Side-chain requirements of a minibinder for a bacterial DUF4410 protein

The target is a bacterial protein containing a DUF4410 domain, shown here as a sequence that may be only part of the whole protein. The binding site brings together a helix, neighbouring strands and several loops. The binder is a helical miniprotein of 83 residues that faces this site with its first two helices.

Target sequence: MRALSPWGVAVLIFALFTGCGYSPVRPYIGRDFSLDILRNSTDEPLLYRAMEDSLAEVTGLRRTDAPVKVSIVITEFSERAQTVSAGGDPVREKLTLGFSWKVVGKDGKLLFKGAKRVTRSYPWSADIHTLDWSRRAAVKLLSNDAARALSDGLEDRP

Starting binder sequence: MSRREALERLREALIKVFSELVARAREELERAGGSLQDLQELVQEFYRKFRRAMREERSPEEYRRELEEALERRLEEVRRRAQ

Structure prediction before any mutation:
Amino acid sequence: MRALSPWGVAVLIFALFTGCGYSPVRPYIGRDFSLDILRNSTDEPLLYRAMEDSLAEVTGLRRTDAPVKVSIVITEFSERAQTVSAGGDPVREKLTLGFSWKVVGKDGKLLFKGAKRVTRSYPWSADIHTLDWSRRAAVKLLSNDAARALSDGLEDRP
Amino acid sequence: MSRREALERLREALIKVFSELVARAREELERAGGSLQDLQELVQEFYRKFRRAMREERSPEEYRRELEEALERRLEEVRRRAQ
Repeated sequence: MRALSPWGVAVLIFALFTGCGYSPVRPYIGRDFSLDILRNSTDEPLLYRAMEDSLAEVTGLRRTDAPVKVSIVITEFSERAQTVSAGGDPVREKLTLGFSWKVVGKDGKLLFKGAKRVTRSYPWSADIHTLDWSRRAAVKLLSNDAARALSDGLEDRP
Repeated sequence: MSRREALERLREALIKVFSELVARAREELERAGGSLQDLQELVQEFYRKFRRAMREERSPEEYRRELEEALERRLEEVRRRAQ
């Protein structure tokens, strides 16, 4: 079935030419920044791999030879019960992840730094398999949130 | 036996202890007049201890003892409130 008219094809071709100024959004920080140090200063062993993976997948930040380096320290991981009382709401566990970063230019000088904190929760269950899956999912989502917050912090730099 | 297989066996054994003690806690808390919140908090404590036991590679016997102690502490608290 030939659905496109000659005018329809011309419009599509013209849009492609004028689209040189409409570049797709590329992973912003992966092209301009390289991951240098990622350190987990907490006692939760899942965080290093989860954060490393989330940085790569969500923001494109990887260990490359790009001249501007980003170093990240995971500074806090806490778990606290969110006791929600009335109405019989299930008890939830609140996870908090805090991290800081430093950006170093190609001359080795500190360009800027920042810190952020992200939170997620997961519901209580009497079934340990459900608890374990829910917690692992929450840690993954939390790491994704952290990677996104980092990317936002780098975009807002002066 | 490989280290991965040993950790899998440990995990399975700890899960069995966890499940047995959750069932026991439900029954004993009910008899003592404990609330659902008592059970929920205790199960979360059991789960935190499960993760620690995996990290430190504690034996199932050590883990069971820790859970039994946590259960007894909670039961004492519940009975005290009932007086």

On the target, the helix presents Ile128, Leu131, Asp132 and Arg135, the strands present Glu79, Glu93 and Tyr122, and the loops present Val91 and Trp124. All structures and binding effects described here are computed, and none is measured. Each variant is compared with the template, the best design up to that point, which is initially the starting binder.

The first variant combines Phe18→Leu in the binder's first helix with Phe50→Asn in its second, and is predicted to impair binding severely. In the template both rings rest against the target's Ile128, whereas the variant cannot be placed with confidence. Shrinking one side chain and making the other polar probably strips Ile128 of hydrophobic cover, although the separate effects are unknown.

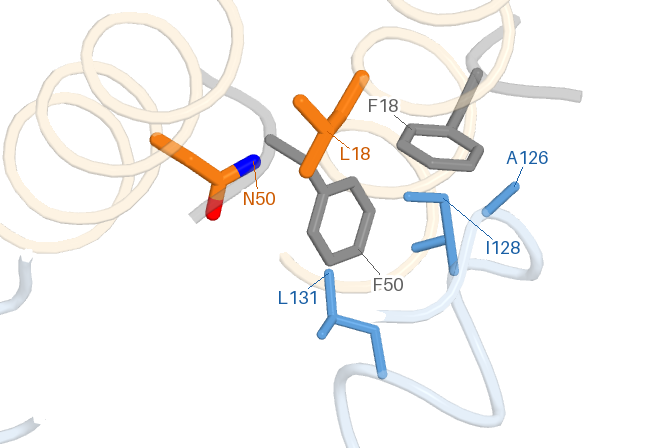
Phe18→Leu and Phe50→Asn near the target's Ala126, Ile128 and Leu131, with old side chains in gray, new ones in orange and target residues in blue. Throughout, dashed lines are the polar contacts of just the one model drawn; the description keeps to bonds found in a majority of the models.

Phe18→Ile with Arg26→Lys, both in the first helix, is predicted to impair binding. The isoleucine still reaches the target's Ile128, while the lysine gives up the arginine's glancing contact with the target's Ala126. Elsewhere, the binder's Phe50 leaves Ile128 and its Arg48 loses a salt bridge to the target's Glu93. These losses suggest a shift across the interface, but either mutation could be responsible.

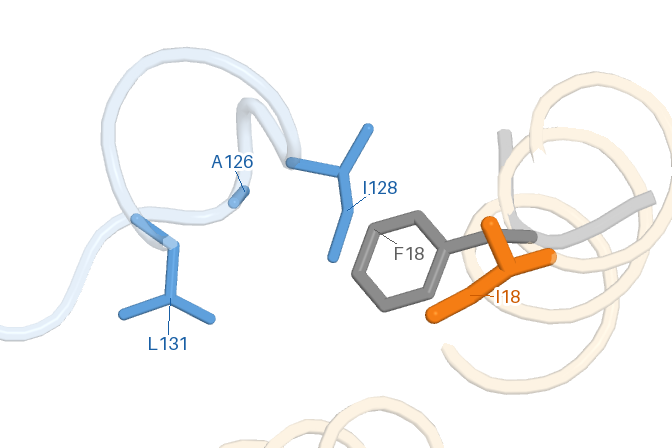
Phe18→Ile beside the target's Ala126, Ile128 and Leu131.

Glu41→Leu and Tyr47→Phe, made together in the second helix, are predicted to improve binding. The glutamate has no stable partner, whereas the leucine packs against the target's Val91. Phe47 keeps the tyrosine's contacts with the target's Ile128, Leu131, Asp132 and Arg135, but cannot form its hydrogen bond to Asp132. The binder's Gln44 also loses contact with the target's Trp124 in this model. A more hydrophobic face plausibly outweighs these losses, though neither mutation can be credited alone. Both enter the template.

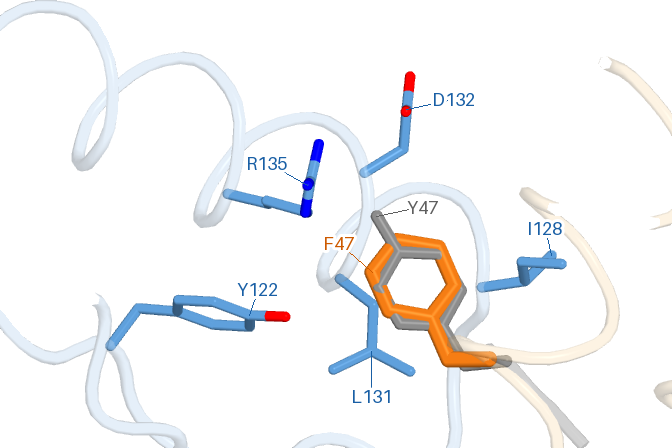
Tyr47→Phe among the target's Tyr122, Ile128, Leu131, Asp132 and Arg135.

For Gln40→Phe with Arg51→Val, also in the second helix, the prediction is a large impairment of binding. In the template, Gln40 lies against the target's Val91 and Trp124 and hydrogen-bonds to the Val91 backbone, while Arg51 forms a salt bridge with the target's Glu79 and lies along its Arg135. Neither replacement can make those polar interactions, and no reliable complex emerges. The damage could come from either position.

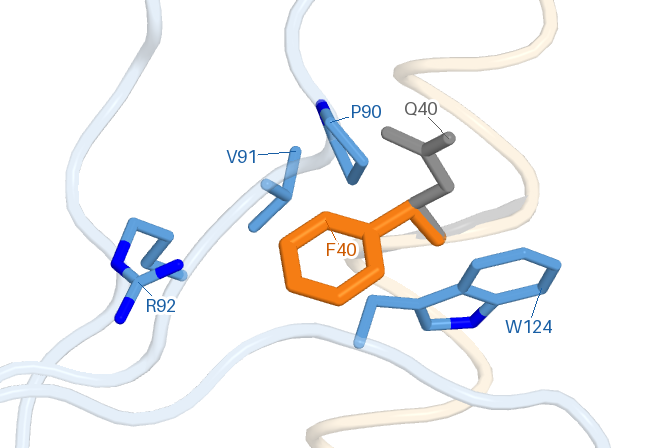
Gln40→Phe, superimposed on the template's pose, with the target's Pro90, Val91, Arg92 and Trp124.

Arg51→Gln on its own is predicted to improve binding. The arginine pairs with the target's Glu79, but also holds a positive charge close to the target's Arg135. Glutamine gives up the salt bridge, keeps the packing on Arg135 and adds a hydrogen bond to it. The binder's Arg48 now packs against the target's Glu79 and Glu93, and its Arg55 reaches the target's Asp43. Relief of charge repulsion is a likely reason for the gain, and Gln51 is carried forward.

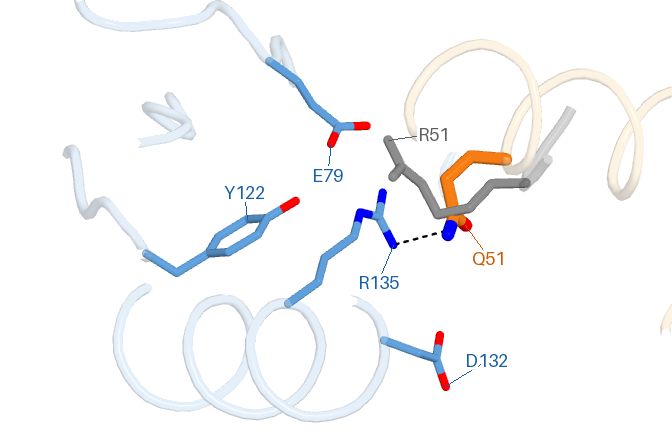
Arg51→Gln with the target's Glu79, Tyr122, Asp132 and Arg135.

Arg11→Glu, in the first helix, is predicted to impair binding greatly. Arg11 forms a salt bridge with the target's Asp132, despite lying near the like-charged Arg136 on the same target helix. The charge reversal yields no credible binding arrangement, presumably because it removes the bridge and sets one carboxylate against another.

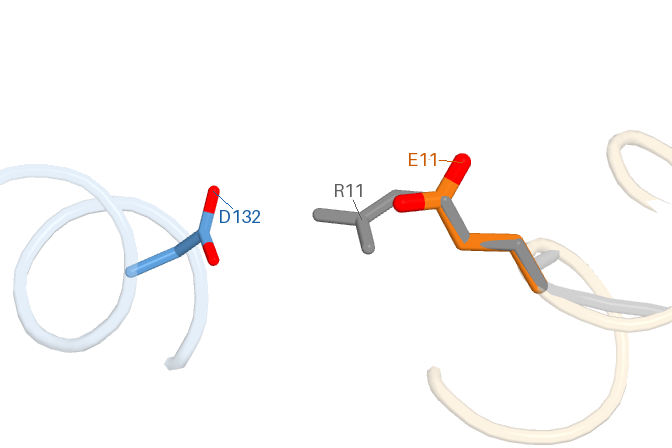
Arg11→Glu, overlaid on the template's pose, near the target's Asp132.

Pairing Arg11→His with Phe18→Met is predicted to impair binding sharply. Histidine is shorter than arginine and mostly uncharged, making it a poor partner for the target's Asp132, while methionine replaces the flat ring on the target's Ile128 with a flexible chain. The binder's position becomes uncertain, and this variant alone cannot separate the two causes.

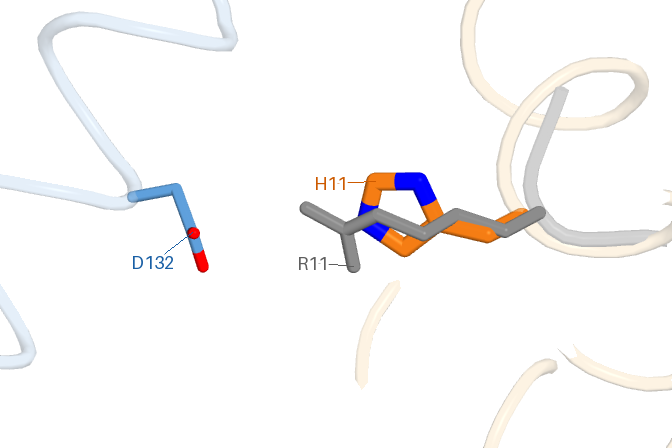
Arg11→His, placed in the template's pose, near the target's Asp132.

Arg48→Lys, in the second helix, is predicted to impair binding heavily. The arginine packs on the target's Glu79 and Glu93 and forms a salt bridge with the latter. Lysine retains the bridge and the Glu79 contact and adds a hydrogen bond to the Glu79 backbone, while the binder's Gln40 gains a backbone hydrogen bond with the target's Trp124. Only the packing on Glu93 is lost, so the contacts do not account for so large an effect. Arginine's broad guanidinium group may simply suit this acidic pair better.

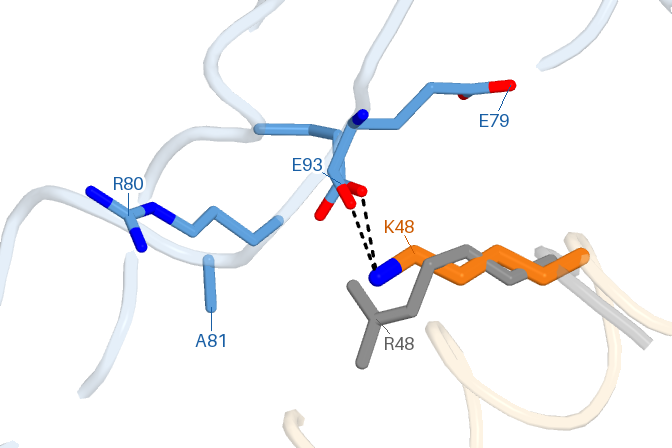
Arg48→Lys with the target's Glu79, Arg80, Ala81 and Glu93.

With Arg11→Gln, binding is predicted to be strongly impaired. Glutamine can donate hydrogen bonds but cannot replace the salt bridge to the target's Asp132, and the binder finds no well-defined position. Since neutral and acidic replacements both fare badly, losing the long cationic side chain appears to be enough to do the harm.

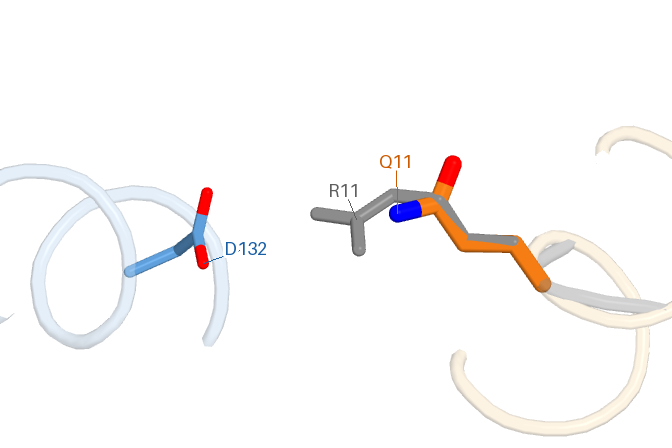
Arg11→Gln, superimposed on the template's pose, near the target's Asp132.

Phe18→Met, now alone, is predicted to impair binding severely. With the ring removed from the target's Ile128, the complex can no longer be modelled with confidence. Methionine is hydrophobic too, so the position seems to need the bulk or rigidity of an aromatic group. This mutation would also suffice to explain the result of its earlier pairing with Arg11→His.

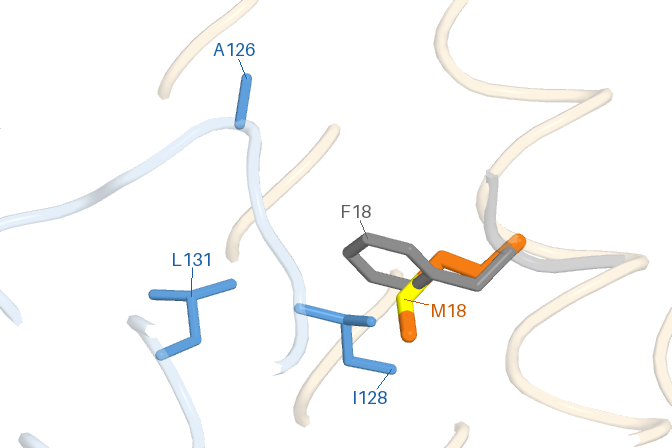
Phe18→Met, overlaid on the template's pose, with the target's Ala126, Ile128 and Leu131.

Gln44→Glu, in the second helix, brings a large predicted impairment of binding. In the current template the glutamine lies against the target's Glu93 and Trp124, and the variant has no dependable docked structure. Because the two side chains are nearly the same shape, the likely cause is the negative charge, placed beside another glutamate and against a nonpolar ring.

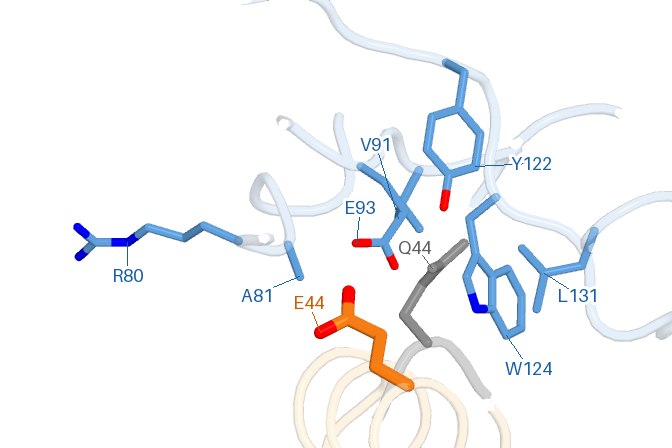
Gln44→Glu with the target's Arg80, Ala81, Val91, Glu93, Tyr122, Trp124 and Leu131.

Phe47→Met is predicted to impair binding greatly. Phe47 lies along the target helix, touching Ile128, Leu131, Asp132 and Arg135, and with methionine the binder's placement is unresolved. Both tyrosine and phenylalanine support a complex here, which suggests that a broad ring covers this surface in a way that a narrow, flexible chain cannot.

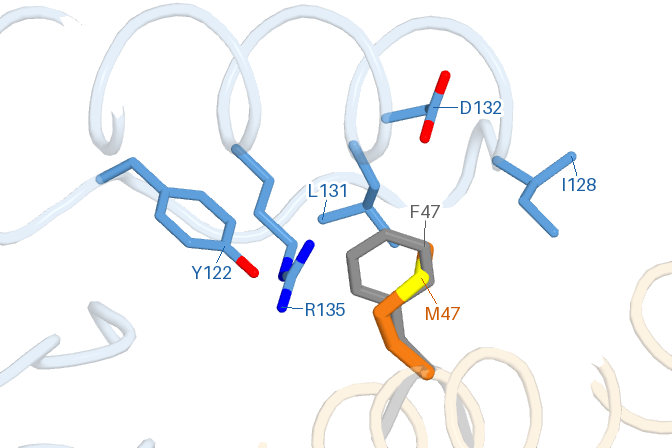
Phe47→Met, placed in the template's pose, with the target's Tyr122, Ile128, Leu131, Asp132 and Arg135.

Together, Gln40→His and Arg48→Tyr are predicted to impair binding drastically. The first alters the side chain that hydrogen-bonds to the backbone of the target's Val91, and the second removes the positive charge between the target's Glu79 and Glu93. No trustworthy complex results. Given the sensitivity of position 48 even to lysine, the tyrosine could be sufficient, so the effect of His40 remains unclear.

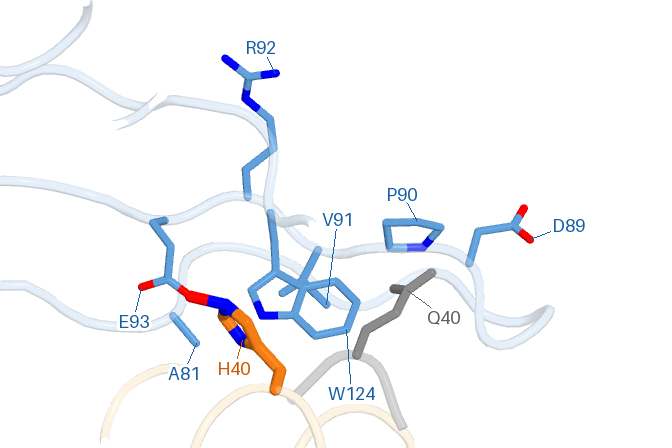
Gln40→His with the target's Ala81, Asp89, Pro90, Val91, Arg92, Glu93 and Trp124.

Gln44→Phe is predicted to improve binding. Where the glutamine touches only the target's Glu93 and Trp124, the ring also reaches Val91, Arg92, Tyr122 and Leu131, spanning the target's loops, strands and helix. The binder's Arg48 loses its packing on Glu93 but keeps the salt bridge. Burial of a nonpolar side chain in this largely hydrophobic recess probably explains the gain, and Phe44 joins the template.

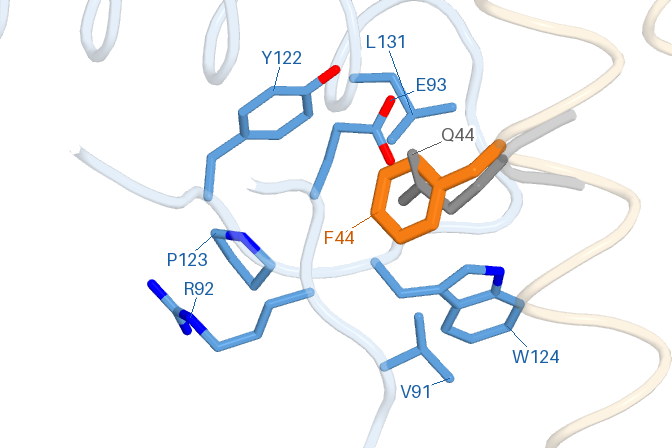
Gln44→Phe among the target's Val91, Arg92, Glu93, Tyr122, Pro123, Trp124 and Leu131.

Arg26→Glu with Gln51→Ile is predicted to leave binding essentially unchanged. Arg26 only brushes the target's Trp124 and Ala126, and the glutamate makes no lasting contact. Ile51 keeps the packing on the target's Arg135 without the hydrogen bond. Unless the two effects cancel, position 26 matters little, and the advantage of Gln51 over arginine lies more in its neutrality than in its hydrogen bond. The template is retained.

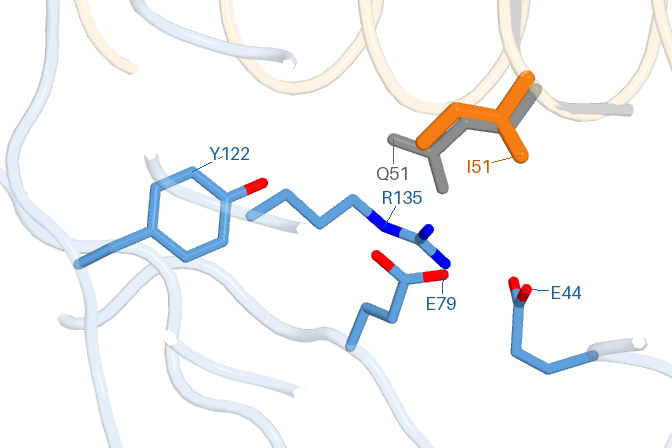
Gln51→Ile with the target's Glu44, Glu79, Tyr122 and Arg135.

Phe44→Leu makes little difference to predicted binding. Leucine stays against the target's Val91, Glu93 and Trp124 but no longer reaches Arg92, Tyr122 or Leu131. The binder's Arg48 regains its packing on Glu93, and its Arg55 approaches the like-charged Arg135 of the target. Hydrophobic character therefore seems to matter more here than aromaticity or the full reach of the ring. The template keeps Phe44.

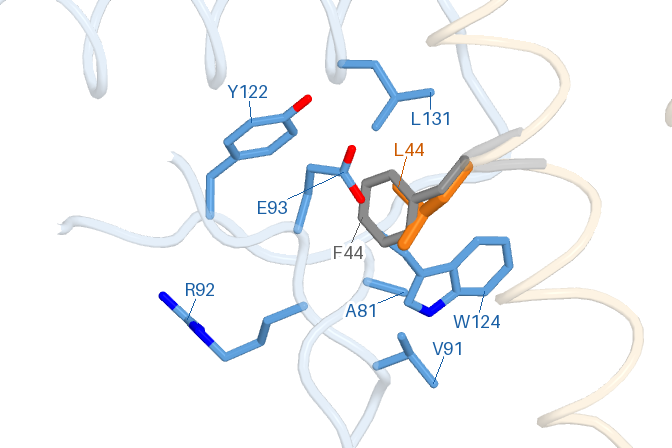
Phe44→Leu with the target's Ala81, Val91, Arg92, Glu93, Tyr122, Trp124 and Leu131.

Ile15→Val, in the first helix, is predicted to leave binding about the same. The shorter side chain still touches the target's Ile128 and loses only the contact with His129, which thus appears dispensable. Ile15 stays in the template.

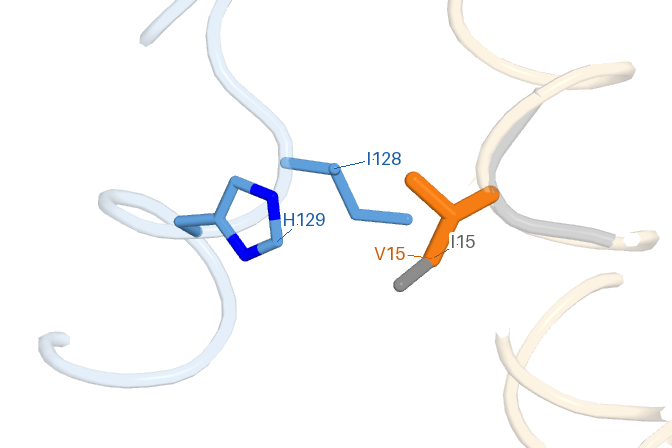
Ile15→Val beside the target's Ile128 and His129.

Phe18→Trp has no appreciable predicted effect on binding, and the template is unchanged. The indole packs on the target's Ile128 just as the phenyl ring does. Every variant with a non-aromatic residue here fares worse, although only methionine is tested alone, so the position appears to favor a ring without rewarding a larger one.

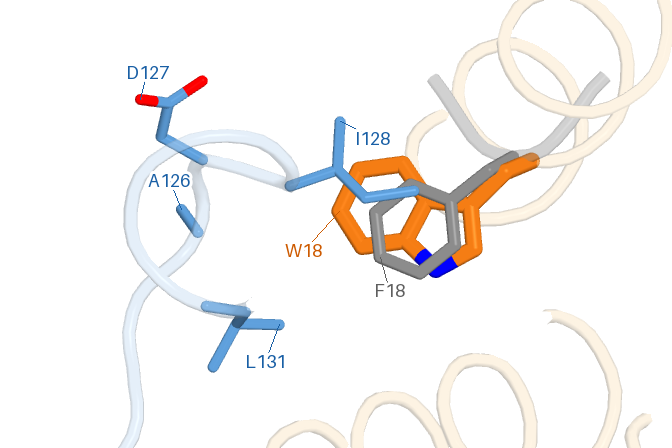
Phe18→Trp with the target's Ala126, Asp127, Ile128 and Leu131.

The best design overall carries Glu41→Leu, Gln44→Phe, Tyr47→Phe and Arg51→Gln, all in the second helix. It is predicted to bind far better than the starting binder, and its interface is modelled with confidence.

Final binder sequence: MSRREALERLREALIKVFSELVARAREELERAGGSLQDLQLLVFEFFRKFQRAMREERSPEEYRRELEEALERRLEEVRRRAQ

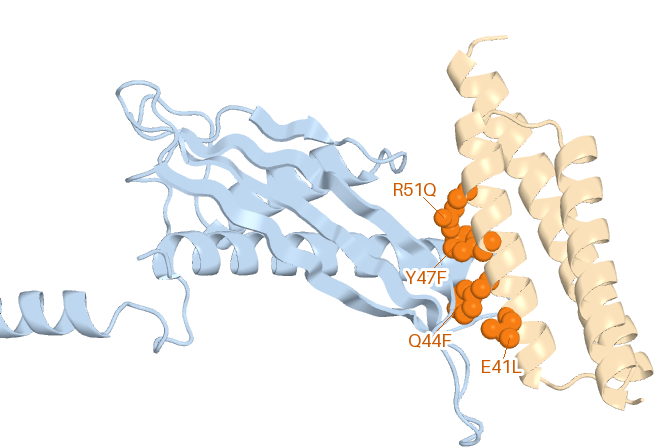
The final complex, with the target in pale blue, the binder in pale orange and side chains that differ from the start as orange spheres.

Against this target, the predictions favor a hydrophobic centre bordered by well-placed polar groups. The target's Ile128 and the adjoining helix surface are best covered by aromatic rings at binder positions 18 and 47, accompanied by Phe50 and by isoleucine or valine at 15. The surface around the target's Val91 and Trp124 favors phenylalanine or leucine at binder position 44. Beside it, the best design has Leu41 and the backbone-bonding Gln40, although these two positions, like 50, are never varied alone.

At the border, the predictions favor arginine at binder position 11 for the target's Asp132, arginine at 48 for its Glu79 and Glu93, and an uncharged residue such as glutamine or isoleucine at 51, against its Arg135. They disfavor acidic residues at 11 and 44 and a positive charge at 51. They also warn against several seemingly conservative exchanges, namely methionine for the ring at 18 or 47, glutamine for Arg11 and lysine for Arg48.